# Tuning a minibinder against a DUF4365 protein

The target is a bacterial DUF4365 domain-containing protein.

Target sequence: MDVVDLGALVITRRNGSEPIRADGESVGTLGEFWSWACSDLASNTMRGVLAEYLVATALGAATATRVEWDTVDIRTPEGWRVEVKSAAYLQSWAQSQLSEISFSIAPASGWDAKTGTTSADVLRRADVYVFCLLHHQDKQTLNPLDLGQWTFHVLPTRVLDERCPDQKTIRLSSLERLSPLKTGFGGLHKAVASCADGVHGS

Starting binder sequence: VSSNAEYPERLYRARRDGEALTMAEALEIASDVVSEFARANGQDVDRVLEALRGLVANHNPRTPEELLETAAWILEDEAEDLAR

Computed backbone of the complex, before any changes:
């Protein structure tokens, strides 16, 4: 037998009705696993994945699978590269006070999953950043699936490179001073398109 | 201030030296350093630790190294605010 192929897996979109099998018999479905694993949408991990999904959906980029190892979070049909950040005032654990809002904006080395190598260049690789704020502040009515509870701040990466070249984090008030496009879910595509063109009135 | 600068540096050092850390171990290290920072600056340790936990969650680190780095970034920002 020839050498086993250990190249990167080709990921295909799965259906929640697919069975989990032991000895040819179903012991449950993939959807049942997803519900078990992913129902806490306020957790930092799932809130982040949900935010990426919301942005990908608004941009027509949710028809493939999520690519966790890519150097940017989303690549759109138009060829725009989008980085998605999320934050919330409410966490899934008991709190005595609301969390402060801050996002990671550090430039990074790129890692190539196909070759297993790291780029020496430290830079921001997206064209646009989308900062997703789950702004709701009442745990009794918190619902991350209610898109009215989200606000999106959209900013060209060039603004971060010019104003915050080596800065690692940004607080909400500082982000607002960079004059991002602030929108709800319905305005996301337009805001990203405006920022991705890099065109500001001339 | 040089004394507050030591706390982020301890986290960066732990990141460099702490290969094979778990997420729980990284969180313990970050919590210890932040507690010392809070005490050194007369802050309520429990409140500062809760604030750290929320900020780290909002940055969503995926590895122990990212957790330590995020905590160091947060402490740098807090140290700058206190120096004002």
């Amino acid at each position: 037998m020839d050498v086993v192929d250990l190249g990167a897996l080709v990921i295909t979109r799965r259906n929640g009705s697919e069975p989990i099998r032991a000895d040819g018999e179903s012991v449950g479905t993939l959807g049942e696993f997803w519900s078990w694993a992913c129902s806490d949408l306020a957790s930092n991990t799932m809130r982040g994945v949900l935010a990426e999904y919301l942005v990908a959906t608004a941009l027509g980029a949710a028809t493939a699978t999520r690519v966790e190892w890519d150097t940017v979070d989303i690549r759109t049909p138009e060829g725009w590269r989008v980085e998605v950040k999320s934050a919330a005032y409410l966490q899934s654990w008991a709190q005595s006070q609301l969390s402060e809002i801050s996002f990671s904006i550090a430039p990074a080395s790129g890692w190539d999953a196909k070759t297993g190598t790291t780029s020496a260049d430290v830079l921001r690789r997206a064209d646009v950043y989308v900062f997703c704020l789950l702004h709701h502040q009442d745990k009794q009515t918190l619902n991350p699936l209610d898109l009215g509870q989200w606000t999106f701040h959209v900013l060209p990466t060039r603004v971060l490179d010019e104003r915050c070249p080596d800065q690692k984090t940004i607080r909400l008030s500082s982000l607002e001073r960079l004059s991002p496009l602030k929108t709800g879910f319905g305005g996301l595509h337009k805001a990203v398109a405006s920022c991705a063109d890099g065109v500001h009135g001339s | 201030v040089s004394s507050n600068a030591e706390y982020p540096e301890r986290l960066y050092r732990a990141r460099r030296d702490g290969e094979a850390l778990t997420m729980a171990e990284a969180l313990e290290i970050a919590s210890d350093v932040v507690s010392e920072f809070a005490r050194a600056n007369g802050q309520d340790v429990d409140r500062v630790l809760e604030a750290l936990r929320g900020l780290v969650a909002n940055h969503n680190p995926r590895t122990p190294e990212e957790l330590l780095e995020t905590a160091a970034w947060i402490l740098e920002d807090e140290a700058e605010d206190l120096a004002r």

All structures and binding changes described here are computational predictions, not experimental observations.

## Helix 4 and the target's Arg171

Problem 1: The binder's Glu78 grazes target Arg171, while its Arg13 and Glu65 make no lasting target contact. What do R13E, E65R and E78W do?

Solution: The set is predicted to be strongly advantageous and becomes the working design. Trp78 only brushes target Glu100 and Arg171. Binder Arg47 and Asn60 gain backbone-mediated hydrogen bonds with target Gln97 and Asn44, respectively, although binder Asn58 loses its bond to target Arg47 and binder Arg84 nears the like-charged Arg171. These mixed changes do not explain so large a gain.

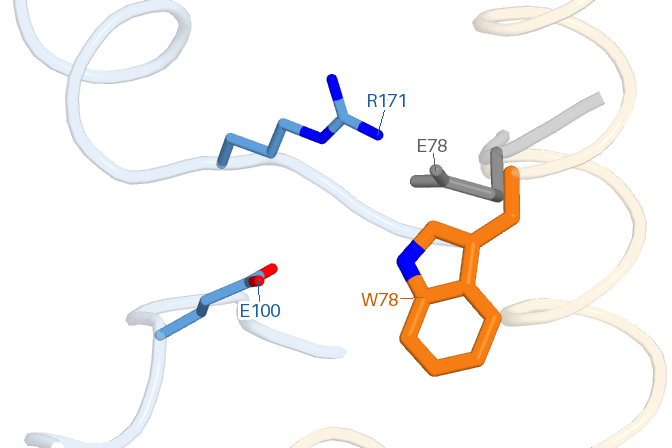
E78W is shown with target Glu100 and Arg171, with the old side chain gray, the new one orange and target residues blue. Each close-up shows one of several predicted models, with close polar atoms joined by dashes; only those that persist from model to model count as bonds in the text.

## Helix 3 and its neighbors

Problem 2: Binder Gly54 lightly touches target Gln91, Trp93 and Ser99. Binder Ala57 rests on target Asn44 and bonds through its backbone to target Arg47, while Asp77 hydrogen-bonds to target Thr169. How do G54Q, A57S and D77N fare?

Solution: They are predicted to be severely damaging, leaving no reliable binding pose. One possibility is that position 54 has little room for a side chain.

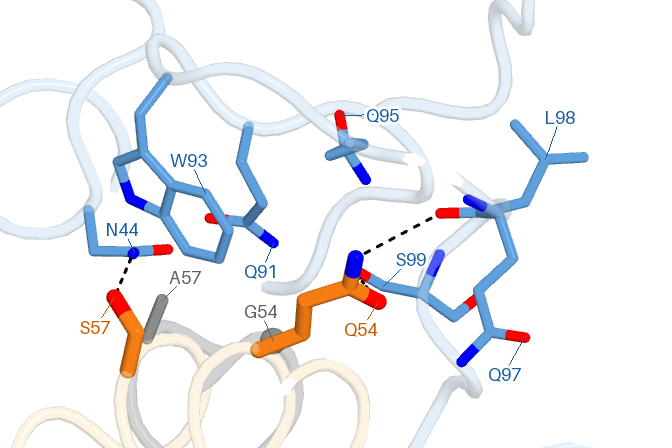
G54Q and A57S are shown with target residues including Asn44, Gln91 and Trp93.

Problem 3: Binder Asn58 lies against target Ala87 and hydrogen-bonds to Gln91 and the backbone of Ala88 and Glu100. Binder Arg53 grazes target Trp93, and Trp73 covers target Ala106, Lys168 and Thr169. What follows from R53L, N58I and W73Q?

Solution: This trial is predicted to be very damaging, and the binder cannot be placed with confidence. Isoleucine cannot form asparagine's side-chain hydrogen bonds, and glutamine lacks tryptophan's broad face, so either could contribute.

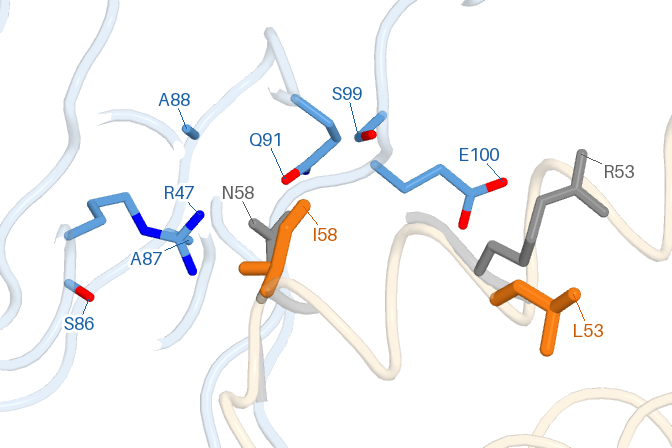
N58I and R53L are overlaid on the working design's pose, with target Ala87, Ala88, Gln91 and Glu100.

Problem 4: The binder's Leu55, Ala57, Asn58 and Asp77 touch target Glu100, Asn44, Gln91 and Thr169, respectively, among other residues. What happens with L55Q, A57E, N58T and D77H?

Solution: The prediction is heavily damaging, with no dependable pose. Threonine may not reach Asn58's partners, but the accompanying mutations obscure the cause.

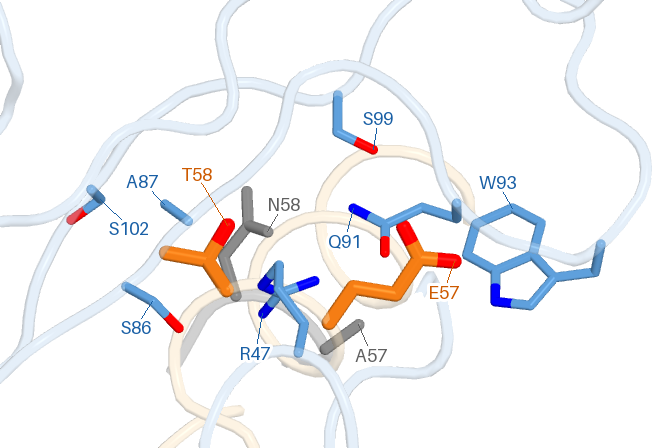
N58T and A57E are overlaid on the working design's pose, with target Arg47, Gln91 and Trp93.

Problem 5: In the loop after helix 3, binder Asn60 hydrogen-bonds to target Asn44. Gly54 skims target Trp93, and Trp73 leans on target Ala106, Lys168 and Thr169. How does the binder take G54S, N60S and W73I?

Solution: Together they are predicted to be highly damaging. No clear pose emerges, perhaps because of crowding at 54 or shorter reach at 60 and 73.

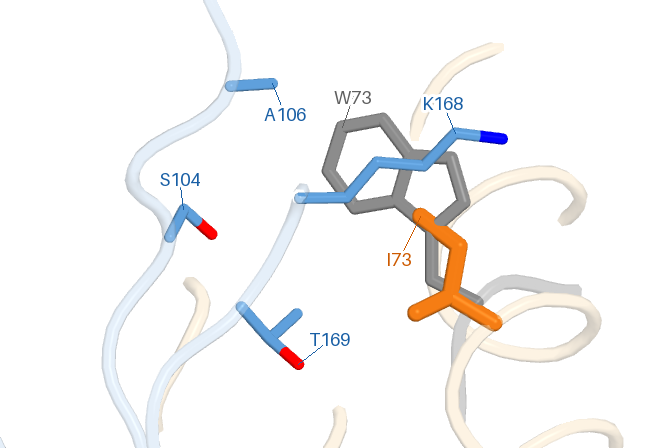
W73I appears with target Ser104, Ala106, Lys168 and Thr169.

## The rim and the scaffold

Problem 6: Binder Ala51, in helix 3, just reaches target Gln97 and Glu100, while the binder's Ala5, Glu19 and Leu75 have no stable target partner. What comes of A5S, E19S, A51S and L75A?

Solution: This combination is predicted to be advantageous, and all four mutations join the working design. Ser51 hydrogen-bonds to target Gln97, and Asn58 regains its bond to target Arg47. A small hydroxyl plausibly suits this polar rim, though A51S is not tested alone.

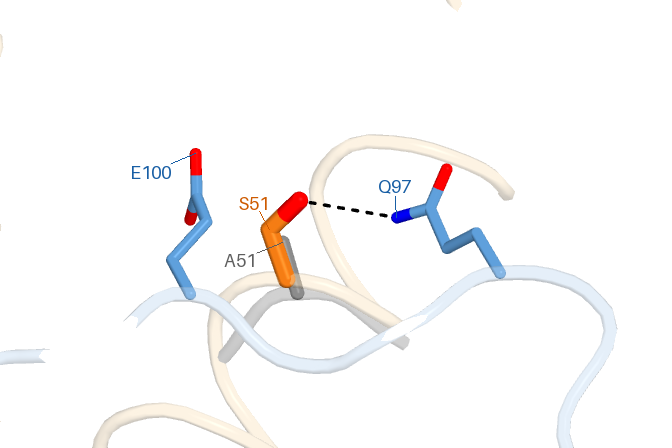
A51S appears with target Gln97 and Glu100.

Problem 7: In the working design, Ser3, Arg65 and Trp78 make no persistent target contact. What is the effect of S3D, R65E and W78A?

Solution: The trial is predicted to be damaging. The new residues also lack steady contacts, but Ser51 switches its hydrogen bond from target Gln97 to Glu100, and Asn60 loses its bond to the backbone of target Asn44. The effect may be an indirect shift in how the binder sits.

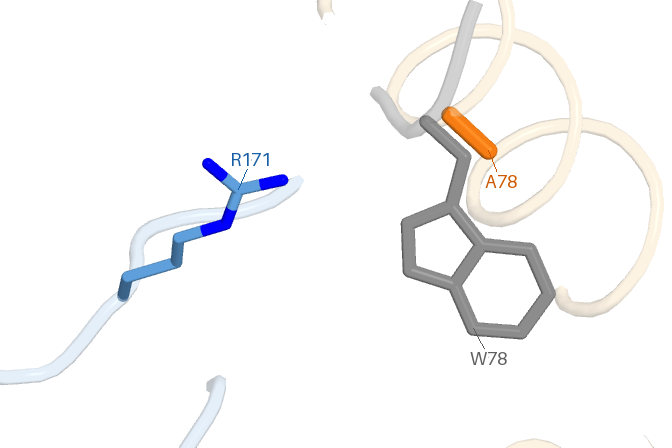
W78A is shown with target Arg171.

Problem 8: Binder Ser19, Glu28, Val56 and Arg65, one in each helix, have no regular contact with the target. What about S19E, E28Q, V56L and R65E?

Solution: These are predicted to be tolerated, with essentially no change, and are not kept. No new contacts appear. Since R65E recurs here, W78A or S3D is the likelier cause of the previous loss.

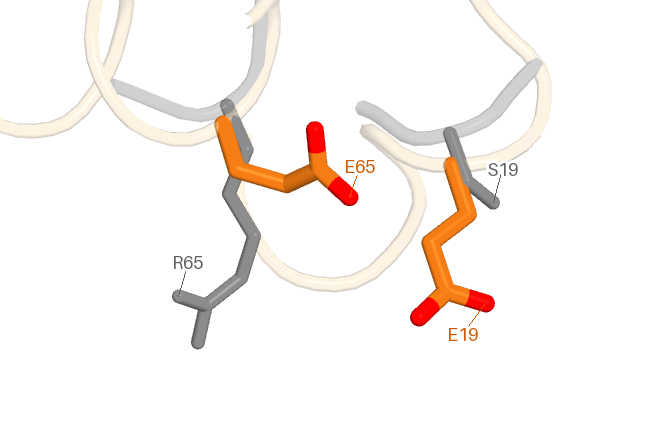
S19E and R65E are shown, with no target residue close enough to draw.

## Along the target's Gln91 to Ser104 stretch

Problem 9: Binder Glu50 nestles against target Gln95 and Ser96, hydrogen-bonding to Ser96 and the backbone of Ser96 and Gln97. Leu55 rests on target Glu100, and Asn58 bonds to target Arg47, Ala88, Gln91 and Glu100. Where do E50L, L55N and N58E lead?

Solution: They are predicted to be severely damaging, and the pose becomes uncertain. Disrupted hydrogen bonding is a likely reason, as leucine has no polar tip and charged glutamate cannot donate bonds as asparagine does.

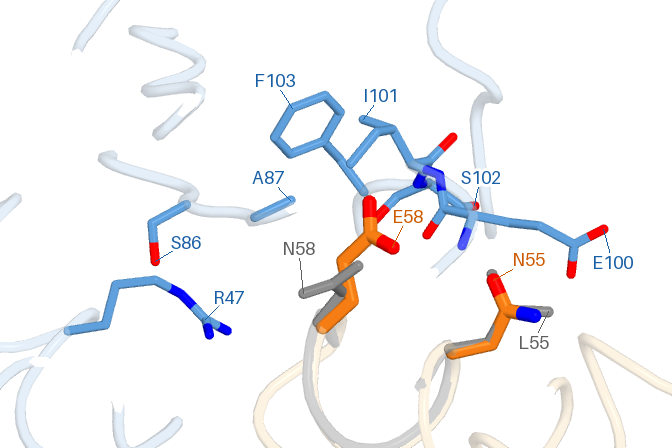
N58E and L55N are overlaid on the working design's pose, with target Arg47, Ala87 and Glu100.

Problem 10: Binder Ala57 sits against target Asn44 and Trp93, while the binder's Tyr12, Ser19 and Ala71 lack steady target contacts. How do Y12E, S19A, A57G and A71G turn out?

Solution: A strongly damaging effect is predicted, without a trustworthy pose. Glycine removes Ala57's methyl group and tends to loosen helices, so both packing and folding may suffer.

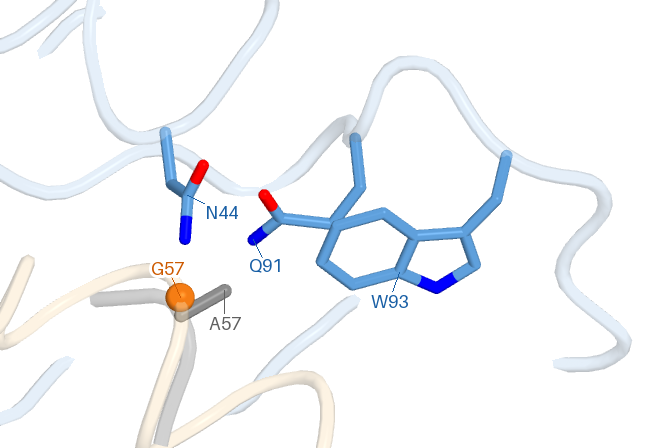
A57G appears with target Asn44, Gln91 and Trp93.

Problem 11: Binder Glu50 holds the target's Ser96 loop, Arg62 grazes target Glu68, and Trp73 covers target Ala106, Lys168 and Thr169. What do E50Q, R62Y and W73Y bring?

Solution: The result is predicted to be very damaging. Gln50 touches target Gln97 without the former hydrogen bonds, Tyr62 brushes target Arg66, and Tyr73 misses target Ala106. This suggests that the loop prefers a carboxylate, that the Ala106 patch prefers a larger ring, or both.

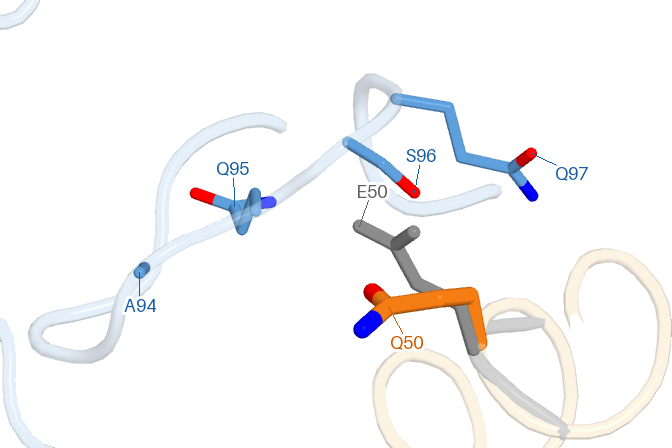
E50Q is shown with target Ala94, Gln95, Ser96 and Gln97.

Problem 12: Binder His59 fits against target Ser102, Phe103, Ser104 and Thr169, hydrogen-bonding to the serines. Glu50 bonds to the target's Ser96 loop, and Gly54 skims target Gln91, Trp93 and Ser99. What happens with E50Y, G54Y and H59W?

Solution: These aromatics are predicted to be highly damaging, and no convincing pose remains. Their bulk may crowd the interface while displacing its hydrogen bonds.

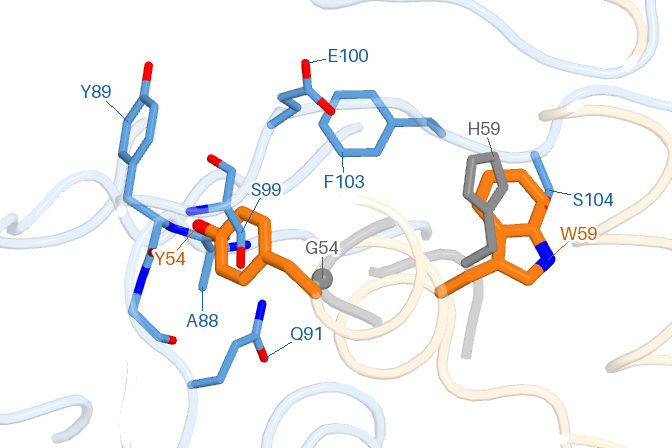
H59W and G54Y are overlaid on the working design's pose, with target Gln91, Ser99, Phe103 and Ser104.

## Helices 3 and 4 and their surroundings

Problem 13: Binder Leu55 leans on target Glu100, while Arg65, Thr70 and Trp78 in helix 4 have no firm target contact. How do L55R, R65Q, T70S and W78R fare?

Solution: The set is predicted to be heavily damaging. Arg55 still touches Glu100 but lies near target Arg171, and binder Ser51 and His59 lose their hydrogen bonds to target Gln97 and Ser104, respectively. Repulsion from Arg171 may contribute, as may the loss of Trp78.

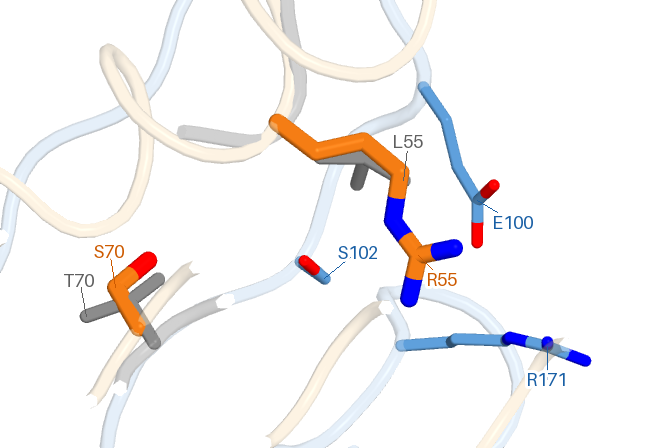
L55R and T70S appear with target Glu100, Ser102 and Arg171.

Problem 14: Binder Tyr7 in helix 1, Leu21 in a loop and Val48 in helix 3 make no sustained target contact. What do Y7F, L21Y and V48E do?

Solution: They are predicted to be tolerated, with a neutral effect, and the working design stays as it is. The replacements do not engage the target either, which probably explains the result.

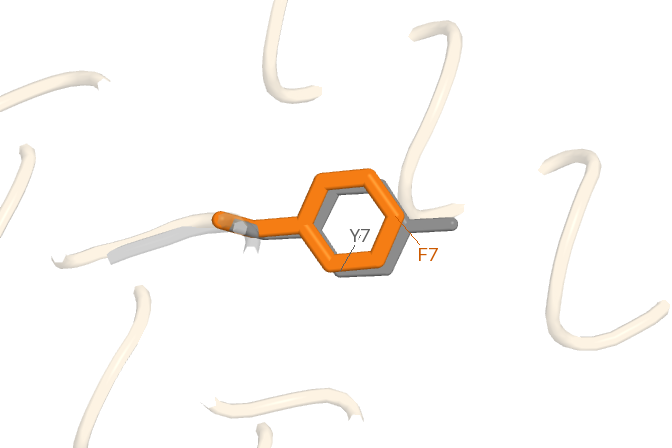
Y7F is shown, with no target residue near enough to draw.

Problem 15: Binder Asp81 forms a salt bridge with target Arg171, Glu50 bonds to the target's Ser96 loop, and Trp73 spans target Ala106, Lys168 and Thr169. What results from E50H, W73Q and D81W?

Solution: This trial is predicted to be severely damaging. His50 contacts only Ser96, Gln73 only Lys168, and the salt bridge disappears. Binder Asp77 also loses its bond to target Thr169. New contacts, including a hydrogen bond from binder Tyr12 to target Lys168, apparently cannot compensate.

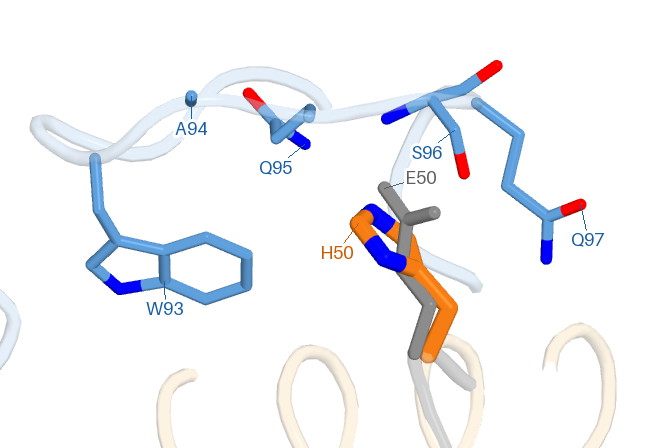
E50H appears with target residues Trp93 through Gln97.

## The whole interface

The best design comes from trial 6 and carries A5S, R13E, E19S, A51S, E65R, L75A and E78W. Relative to the start, these mutations are together predicted to be strongly advantageous, with a confidently modelled interface.

Final binder sequence: VSSNSEYPERLYEARRDGSALTMAEALEIASDVVSEFARANGQDVDRVLESLRGLVANHNPRTPRELLETAAWIAEDWAEDLAR

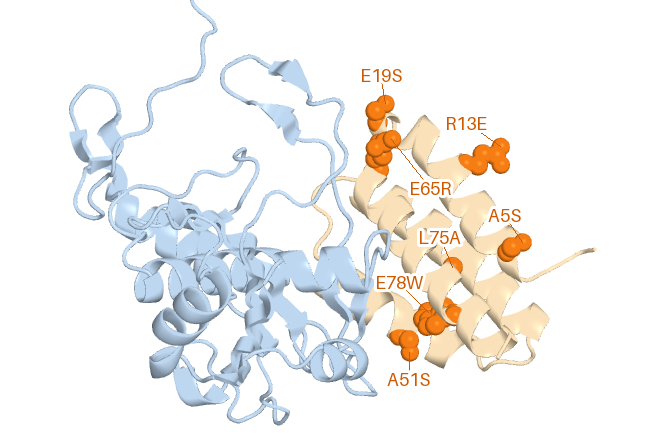
The final complex shows the target in pale blue, the binder in pale orange and side chains that differ from the start as orange spheres.

The predictions favor a closely fitted polar network along helix 3 and the following loop, although grouped mutations make each preference an inference. On the binder, that means a carboxylate at 50 for the target's Ser96 loop, a small hydroxyl at 51 for Gln97, asparagine at 58 for the Ala88 and Gln91 region, histidine at 59 for Ser102 and Ser104, and asparagine at 60 for Asn44. Glycine at 54, leucine at 55 and alanine at 57 complete the fit.

On helix 4, they favor tryptophan at 73 over target Ala106, Lys168 and Thr169, and aspartates at 77 and 81 for target Thr169 and Arg171. Binder Trp78 also seems worth keeping, for reasons its contacts leave unclear. The predictions argue against bulk at 54, positive charge at 55, extra glycines in helices, and side chains that give up the hydrogen bonds at 50, 58, 59 and 60.